Scientist: The target is [Ribosomal protein bS18]-alanine N-acetyltransferase from Lachnospira: MNNIDIDILKEEDLDEVSRIEEETFSTPWSRDSFKDTIDNDNTLYLVAYKDGEVAGYAGLWQSLDEGEITNVAIDSRFRRLGIAYKLMNILEEKGHERGINAFFLEVRESNDKAIKLYEKLGFKHLGKRKNFYEKPREDALIMSKIINNDNN

The starting nanobody, numbered sequentially, is: QVQLQESGGGLVMTGGSLRLSCAVSGRTSSVGVLAWFRQAPGKEREFVSGMNVPNGETYSADSVKDRFTISRDKTKNTVYLQMNSLKPEDTAVYYCAARRGVLWWGIGLEESYNYWGQGTQVTVSS

In silico complex, binder last:
Amino acid sequence: MNNIDIDILKEEDLDEVSRIEEETFSTPWSRDSFKDTIDNDNTLYLVAYKDGEVAGYAGLWQSLDEGEITNVAIDSRFRRLGIAYKLMNILEEKGHERGINAFFLEVRESNDKAIKLYEKLGFKHLGKRKNFYEKPREDALIMSKIINNDNN
Amino acid sequence: QVQLQESGGGLVMTGGSLRLSCAVSGRTSSVGVLAWFRQAPGKEREFVSGMNVPNGETYSADSVKDRFTISRDKTKNTVYLQMNSLKPEDTAVYYCAARRGVLWWGIGLEESYNYWGQGTQVTVSS
């Protein structure tokens, strides 16, 4: 029985989130950057726990009715358990509740697994930016998902 | 909610250097990207350099990438543009801008920025 609990990022999560961030991204956010999202009304960051351990996280930055998803990461010990899919679904649901109707993300063009996950979640290719990422230098694929939540 | 004030502009000779400053105040935690734009007489405002605030990554327009460096002092909520090897074509009003979003896809589009400073004049003479 795999219990995955998902909740809002809290200060006690910062050390483990920062460790995973440093292991996952070539240009990681600082601990202070994650701390700044706590109590910030234009951001939404979620943490997944597996058996009480921080297993992954994802977040978004909201401007009006648009949400920009970033920092989707799963601790290497907990991959292939469907945690990223769960995180993204709940992030989208909660973002929707806050009035977000369009979600955007950027991903390394070579990241086939993440791209396939986002396509499964209903994201579509929007465009590409040349040489956007560093270490190594690589193009970014830009993906979007438009939610029609106009329940007039 | 976010206010931006540029300073440090002025007259400089070709080949010289200037450092522009932008003081950022208000709800600074809501800022995902800080950037510099410039507008030369008779031209459209153009992107110069920008920074993803949470991860510190920077990007500069090709025309300035070897000469201009954007940086940030977190403790002073100030972003800088160090401009070296200045040329007459760098003459422009320089604007500081802030974007609530954090993704790069809108970085060069002035309409994607939520807050703007009043600008500071940089004049590069022969």
């Amino acid at each position: 029985m795999n219990n995955i609990d998902i909740d809002i990022l809290k200060e006690e999560d910062l050390d483990e989130v920062s460790r995973i961030e440093e292991e996952t991204f070539s240009t990681p956010w600082s601990r202070d950057s994650f701390k700044d999202t706590i109590d910030n009304d234009n951001t939404l960051y979620l943490v997944a726990y597996k058996d009480g351990e921080v297993a992954g996280y994802a977040g978004l930055w909201q401007s009006l009715d648009e949400g920009e998803i970033t920092n989707v990461a799963i601790d290497s010990r907990f991959r292939r358990l469907g945690i990223a899919y769960k995180l993204m679904n709940i992030l989208e649901e909660k973002g929707h509740e806050r009035g977000i109707n369009a979600f955007f993300l950027e991903v390394r063009e070579s990241n086939d697994k993440a791209i396939k996950l986002y396509e499964k979640l209903g994201f579509k290719h929007l465009g590409k930016r040349k040489n956007f990422y560093e270490k190594p230098r690589e193009d970014a694929l830009i993906m979007s998902k438009i939610i029609n939540n106009d329940n007039n | 909610q976010v206010q931006l004030q540029e300073s440090g502009g002025g007259l400089v000779m070709t080949g010289g250097s200037l450092r522009l400053s932008c003081a950022v105040s208000g709800r600074t935690s809501s800022v995902g990207v800080l950037a510099w734009f410039r507008q030369a007489p008779g031209k459209e405002r153009e992107f110069v350099s920008g920074m993803n605030v949470p991860n510190g990554e920077t990007y500069s327009a090709d025309s300035v990438k070897d000469r201009f460096t954007i940086s940030r002092d977190k403790t002073k909520n100030t972003v800088y543009l160090q401009m070296n090897s200045l040329k007459p074509e760098d003459t422009a009003v320089y604007y500081c801008a802030a974007r609530r979003g954090v993704l790069w896809w809108g970085i060069g589009l002035e309409e994607s920025y939520n807050y703007w400073g009043q600008g500071t004049q940089v004049t590069v003479s022969s």

Colleague: Every complex here is a computed model, and every binding outcome is a prediction drawn from it, not a measurement.

Scientist: What does p.Trp104Leu/p.Gly106Arg do in the binder's CDR3?

Colleague: It ranks far better than the start and becomes the template. Leu104 keeps tryptophan's packing on target Phe132 and backbone hydrogen bond to Glu106, adding another to Arg129. Arg106, like the glycine, only grazes target Arg129. A smaller side chain at 104 may let the loop settle, but either substitution could be responsible.

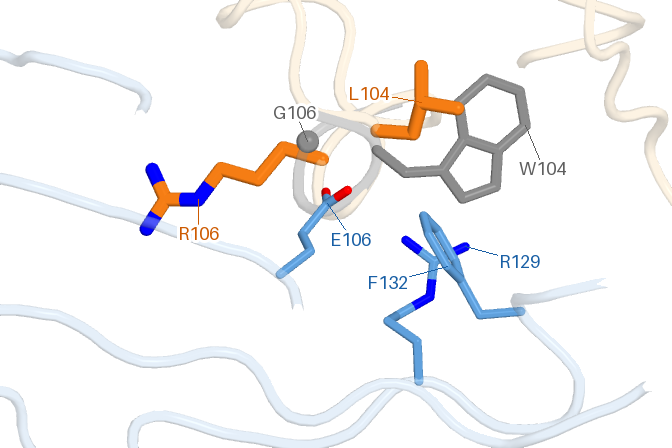
p.Trp104Leu/p.Gly106Arg beside target Glu106, Arg129 and Phe132, with old side chains gray, new ones orange and target residues blue. Here and below, any dashes link polar atoms that lie close in one sampled model; the text follows the consensus of the predictions, so the two can differ.

Scientist: And p.Thr28Ser/p.Ser30Met/p.Arg100Val/p.Val102Pro?

Colleague: This mutant scores above the template and replaces it. In CDR1, position 28 stays out of steady contact, while Met30 packs on target Asn42 instead of hydrogen bonding to it. In CDR3, Val100 gives up arginine's links to target Asp41 and Asn42 and rests on Ser63. Pro102 stays against target Trp61 and Thr70, trading a backbone hydrogen bond to Glu68 for packing. Added packing and a stiffer loop may outweigh the lost polar contacts.

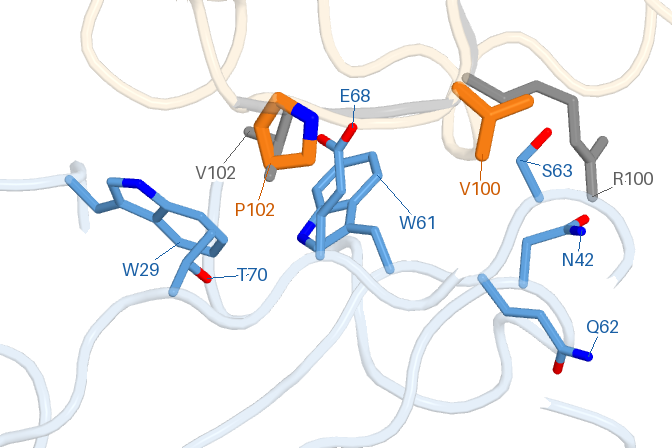
p.Val102Pro/p.Arg100Val with target Asn42, Trp61, Ser63, Glu68 and Thr70.

Scientist: How about p.Val53Trp/p.Glu57Ser/p.Trp105Arg?

Colleague: The calculation strongly disfavors it, and no reliable complex emerges. In the template, CDR2's Val53 only brushes target Ser33, Glu57 hydrogen bonds to Thr27, and Trp105 lies against target Phe104, Leu126 and Ile142. Putting a charge on that nonpolar patch is a plausible cost.

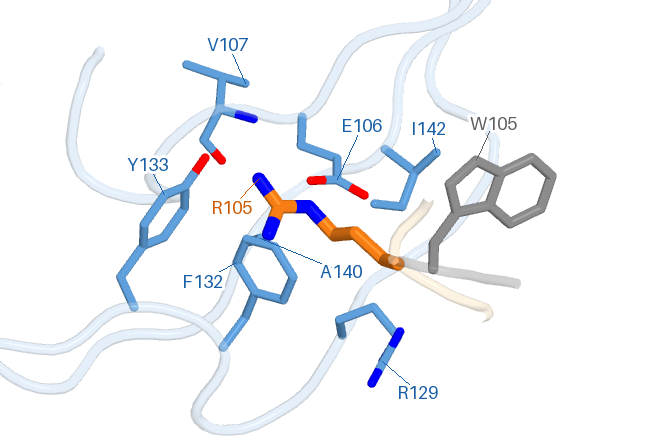
p.Trp105Arg laid onto the template's pose, near target Glu106, Arg129, Phe132 and Ile142.

Scientist: What comes of p.Ser29Thr/p.Arg99Glu/p.Arg106Gly?

Colleague: It ranks far worse, with no trustworthy pose. The template's Ser29 bonds through its backbone to target Asn40, Arg99 forms a salt bridge with Glu68, and Arg106 by now pairs with Glu66. Removing both positive charges and adding a negative one probably suits this acidic surface poorly.

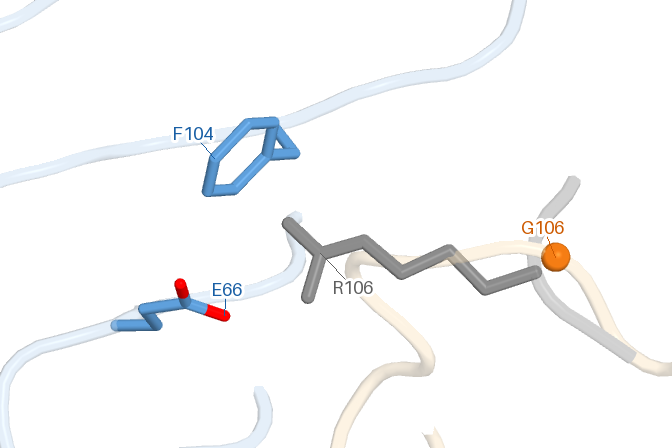
p.Arg106Gly laid onto the template's pose, with target Glu66 and Phe104.

Scientist: Suppose we take p.Val31Pro/p.Tyr59Val/p.Leu103Met/p.Ile107Pro.

Colleague: That scores far below the template. Met103 keeps leucine's backbone bond to target Glu68, but leaves Phe104 and Leu105 and touches Thr70. Binder Leu104 also shifts from target Phe132 to Glu68 and Phe104. The other three positions have little contact before or after, though two new prolines could distort their loops.

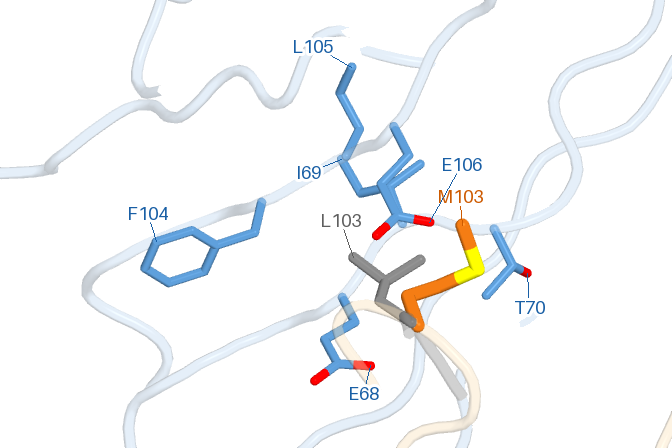
p.Leu103Met among target Glu68, Thr70, Phe104, Leu105 and Glu106.

Scientist: Where does p.Ser29Gly/p.Tyr59Arg/p.Arg106Ser/p.Ile107Val land?

Colleague: It ranks worse. Gly29 preserves the backbone bond to target Asn40, and Arg59 gains packing and a hydrogen bond at Phe132. However, Ser106 loses the Glu66 salt bridge, Val107 loses a faint touch on Arg129, and binder Trp105 comes off target Phe104. The CDR3 losses seem to outweigh the new contact.

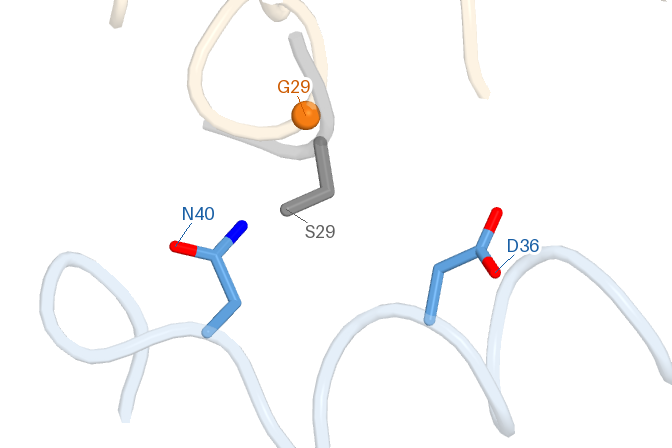
p.Ser29Gly beside target Asp36 and Asn40.

Scientist: And p.Val31Thr/p.Val33Ile/p.Arg99Lys?

Colleague: The calculation favors it, so it becomes the template. The substituted positions hardly explain why: 31 still grazes target Trp61, 33 has no steady contact, and Lys99 keeps the Glu68 salt bridge. Nearby, binder Met30 gains packing on target Asp36 and Trp61 and takes over from Ser29 in bonding to Asn40. The benefit may come from a reseated CDR1.

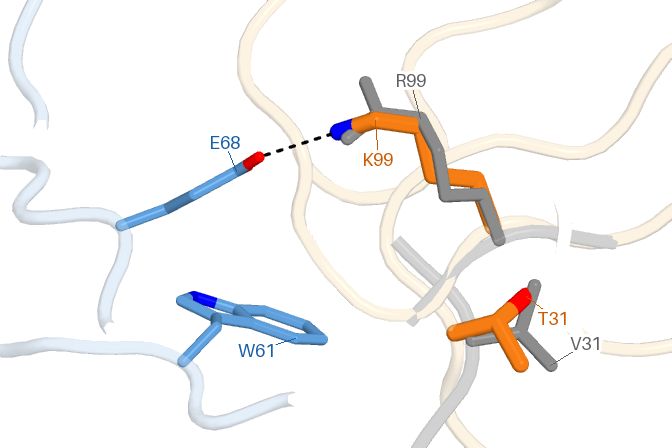
p.Arg99Lys/p.Val31Thr with target Trp61 and Glu68.

Scientist: What about p.Asn55Trp/p.Lys99Pro/p.Gly101Asn?

Colleague: It is expected to hurt badly, and the binder finds no dependable placement. Proline cannot replace Lys99's salt bridge to target Glu68. The other two substitutions add bulk where Asn55 rests on target Thr27 and Gly101 skims Trp61 and Glu68, so crowding may contribute.

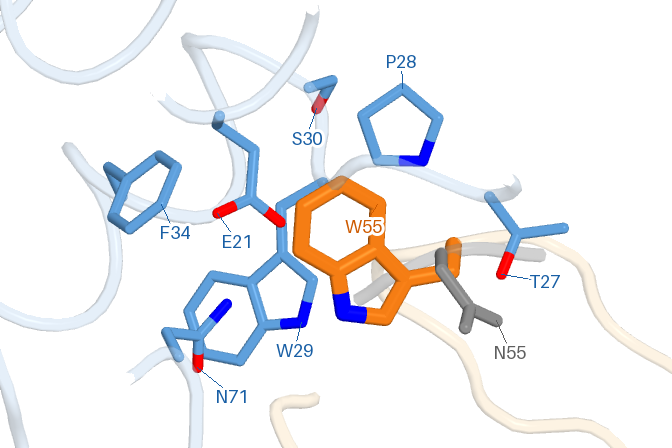
p.Asn55Trp laid onto the template's pose, near target Glu21, Thr27, Pro28 and Trp29.

Scientist: How does p.Gly32Ser/p.Tyr59Phe/p.Lys99Pro/p.Leu103Met fare?

Colleague: It scores far below the template, and the pose moves. Ser32 and Phe59 turn light touches into packing on target Trp61 and Phe132, respectively. But Pro99 has no salt bridge, Met103 retains only its backbone bond to target Glu68, and binder Met30 loses its recent gains. The added contacts apparently cannot make up for a loosened CDR3.

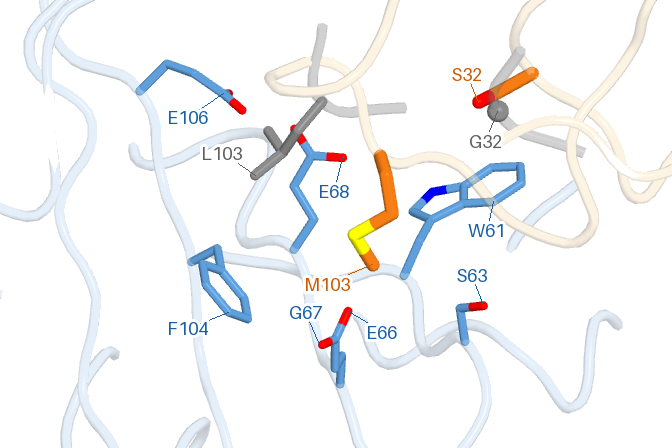
p.Leu103Met/p.Gly32Ser with target Trp61, Glu68, Phe104 and Glu106.

Scientist: And the pair p.Pro54Gly/p.Pro102Glu?

Colleague: It ranks far worse. Gly54 in CDR2 adds a backbone bond to target Ser30 but abandons proline's packing on Trp29 and Trp61. Glu102 hydrogen bonds to target Trp29 and Glu68, yet also leaves Trp61. The binder's framework Lys74 loses its salt bridge to target Asp36 too. Proline rings probably suit this aromatic surface better than a flexible glycine and a charge.

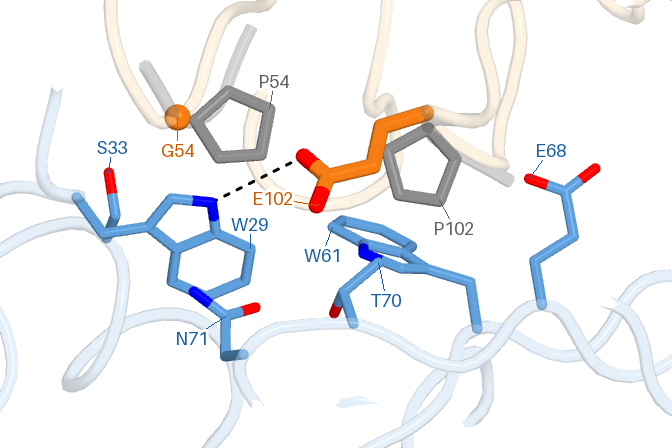
p.Pro102Glu/p.Pro54Gly with target Trp29, Ser33, Trp61, Glu68 and Thr70.

Scientist: What happens with p.Ser28Tyr/p.Arg106Met?

Colleague: It is strongly disfavored. Ser28 hydrogen bonds to target Asn40 in the template, whereas Tyr28 merely brushes Asn42. Uncharged Met106 forfeits salt bridges to both target Glu66 and Glu68. Binder Met30 slips as well, so both loops lose anchors and the cost cannot be apportioned.

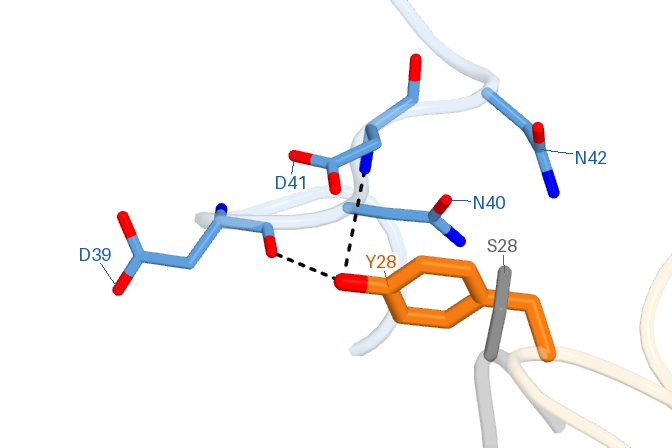
p.Ser28Tyr beside target Asn40, Asp41 and Asn42.

Scientist: Consider p.Met30Val/p.Gly32Thr/p.Asn55Arg.

Colleague: That scores far below the template. Thr32 packs on target Trp61, and Arg55 extends beyond Thr27 to Trp29 and a salt bridge with Glu21. Yet Val30 loses methionine's hold on target Ser33, Asp36, Asn40 and Trp61, perhaps because it is too short. Binder Pro54 and Lys74 also lose contacts, so a new salt bridge is no guarantee.

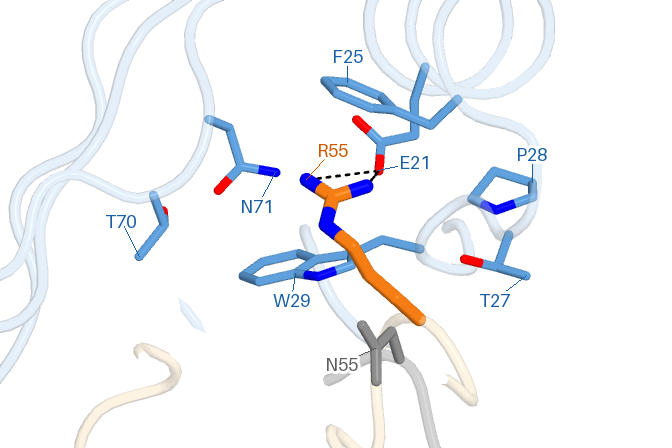
p.Asn55Arg with target Glu21, Thr27 and Trp29.

Scientist: What of p.Arg27Lys/p.Pro54Tyr/p.Val100His/p.Arg106Ser?

Colleague: It is expected to hurt greatly. Lys27 drops a faint contact with target Asp41. Tyr54 still covers target Trp29 and Trp61 but loses the backbone bond to Ser33. His100 only skims target Asn42 and Ser63, where valine packs, and Ser106 offers Glu68 a hydrogen bond in place of arginine's salt bridges. Several modest losses may add up.

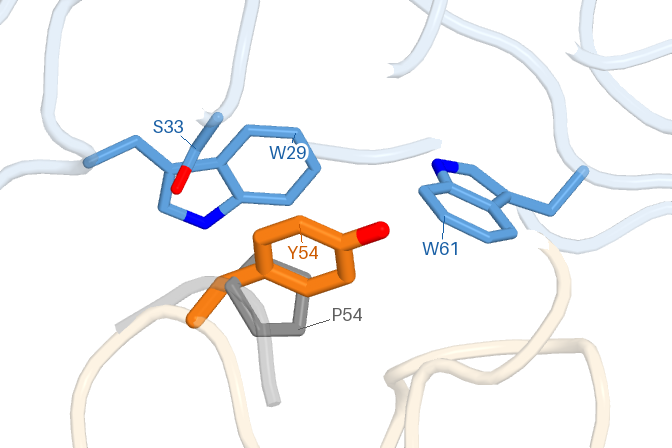
p.Pro54Tyr against target Trp29, Ser33 and Trp61.

Scientist: And p.Pro102Leu/p.Trp105Phe?

Colleague: The mutant ranks far worse. Leu102 keeps proline's contacts, adding target Trp29 and a backbone bond to Glu68. Phe105 holds target Phe104, Glu106 and Ile142 but loses Leu126, Arg129 and Phe132, and binder Arg106 parts from Glu68. The smaller ring likely underfills the site, though lost proline rigidity could also matter.

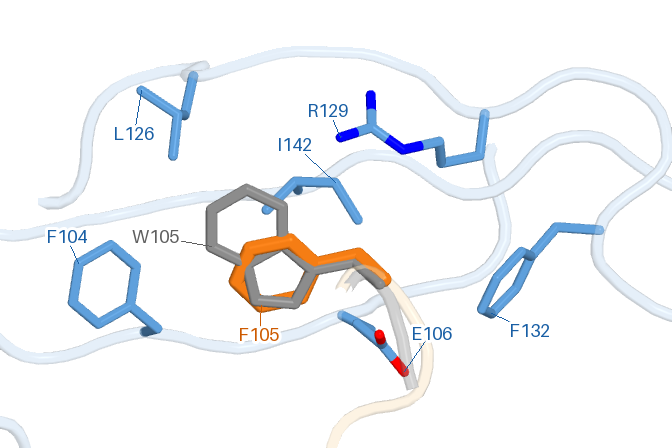
p.Trp105Phe with target Phe104, Leu126, Arg129, Phe132 and Ile142.

Scientist: How about p.Gly32Tyr/p.Val100Thr/p.Leu103Lys?

Colleague: The calculation heavily disfavors it. Tyr32 spreads over target Trp29, Trp61 and Thr70, while binder Met30 loses its hold. Thr100 leaves target Asn42 and Ser63. Lys103 gains a salt bridge to target Glu66 but loses the Glu68 backbone bond and packing on Leu105 and Glu106. Even among these acids, position 103 seems to need shape more than charge.

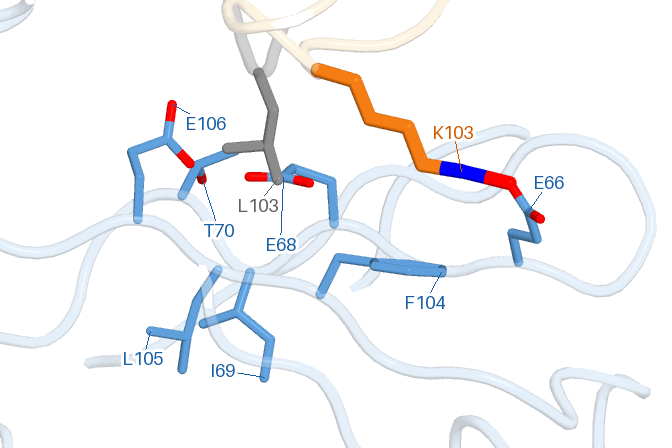
p.Leu103Lys among target Glu66, Glu68, Phe104, Leu105 and Glu106.

Scientist: Which design comes out best overall?

Colleague: The template carrying p.Thr28Ser/p.Ser30Met/p.Val31Thr/p.Val33Ile/p.Arg99Lys/p.Arg100Val/p.Val102Pro/p.Trp104Leu/p.Gly106Arg. It ranks far better than the start, with a confidently predicted interface: QVQLQESGGGLVMTGGSLRLSCAVSGRSSMTGILAWFRQAPGKEREFVSGMNVPNGETYSADSVKDRFTISRDKTKNTVYLQMNSLKPEDTAVYYCAAKVGPLLWRIGLEESYNYWGQGTQVTVSS

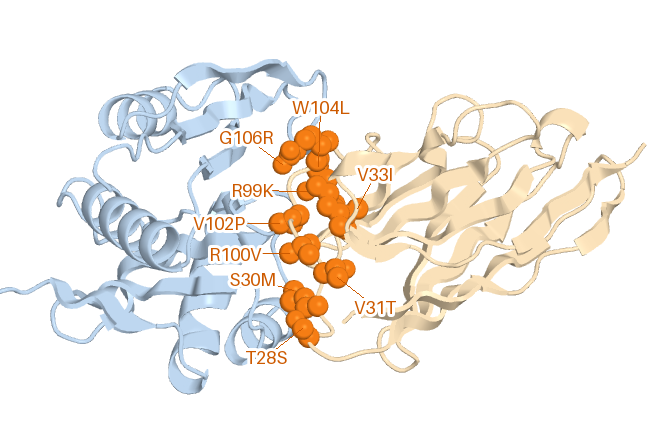
The whole final complex, with the target pale blue, the binder pale orange and side chains that differ from the start as orange spheres.

Scientist: So what does this target want from a binder?

Colleague: Substitutions always come in groups here, so single-position preferences are inferences. The predictions favor a CDR3 that bonds through its backbone to target Glu68, Glu106 and Arg129, with leucines at 103 and 104 and a full-sized tryptophan at 105 covering the nonpolar patch. They favor positive side chains at binder 99 and 106, facing target Glu68 and Glu66, and compact nonpolar Val100, Pro102 and Pro54, with the prolines against target Trp61. In CDR1, they favor a small polar residue at 28 and a long, flexible Met30.

They disfavor removing those positive charges, putting charge at 102, 103 or 105, and enlarging Gly32 or Asn55. Above all, they disfavor new contacts that come at the expense of CDR3's fit or Met30's hold.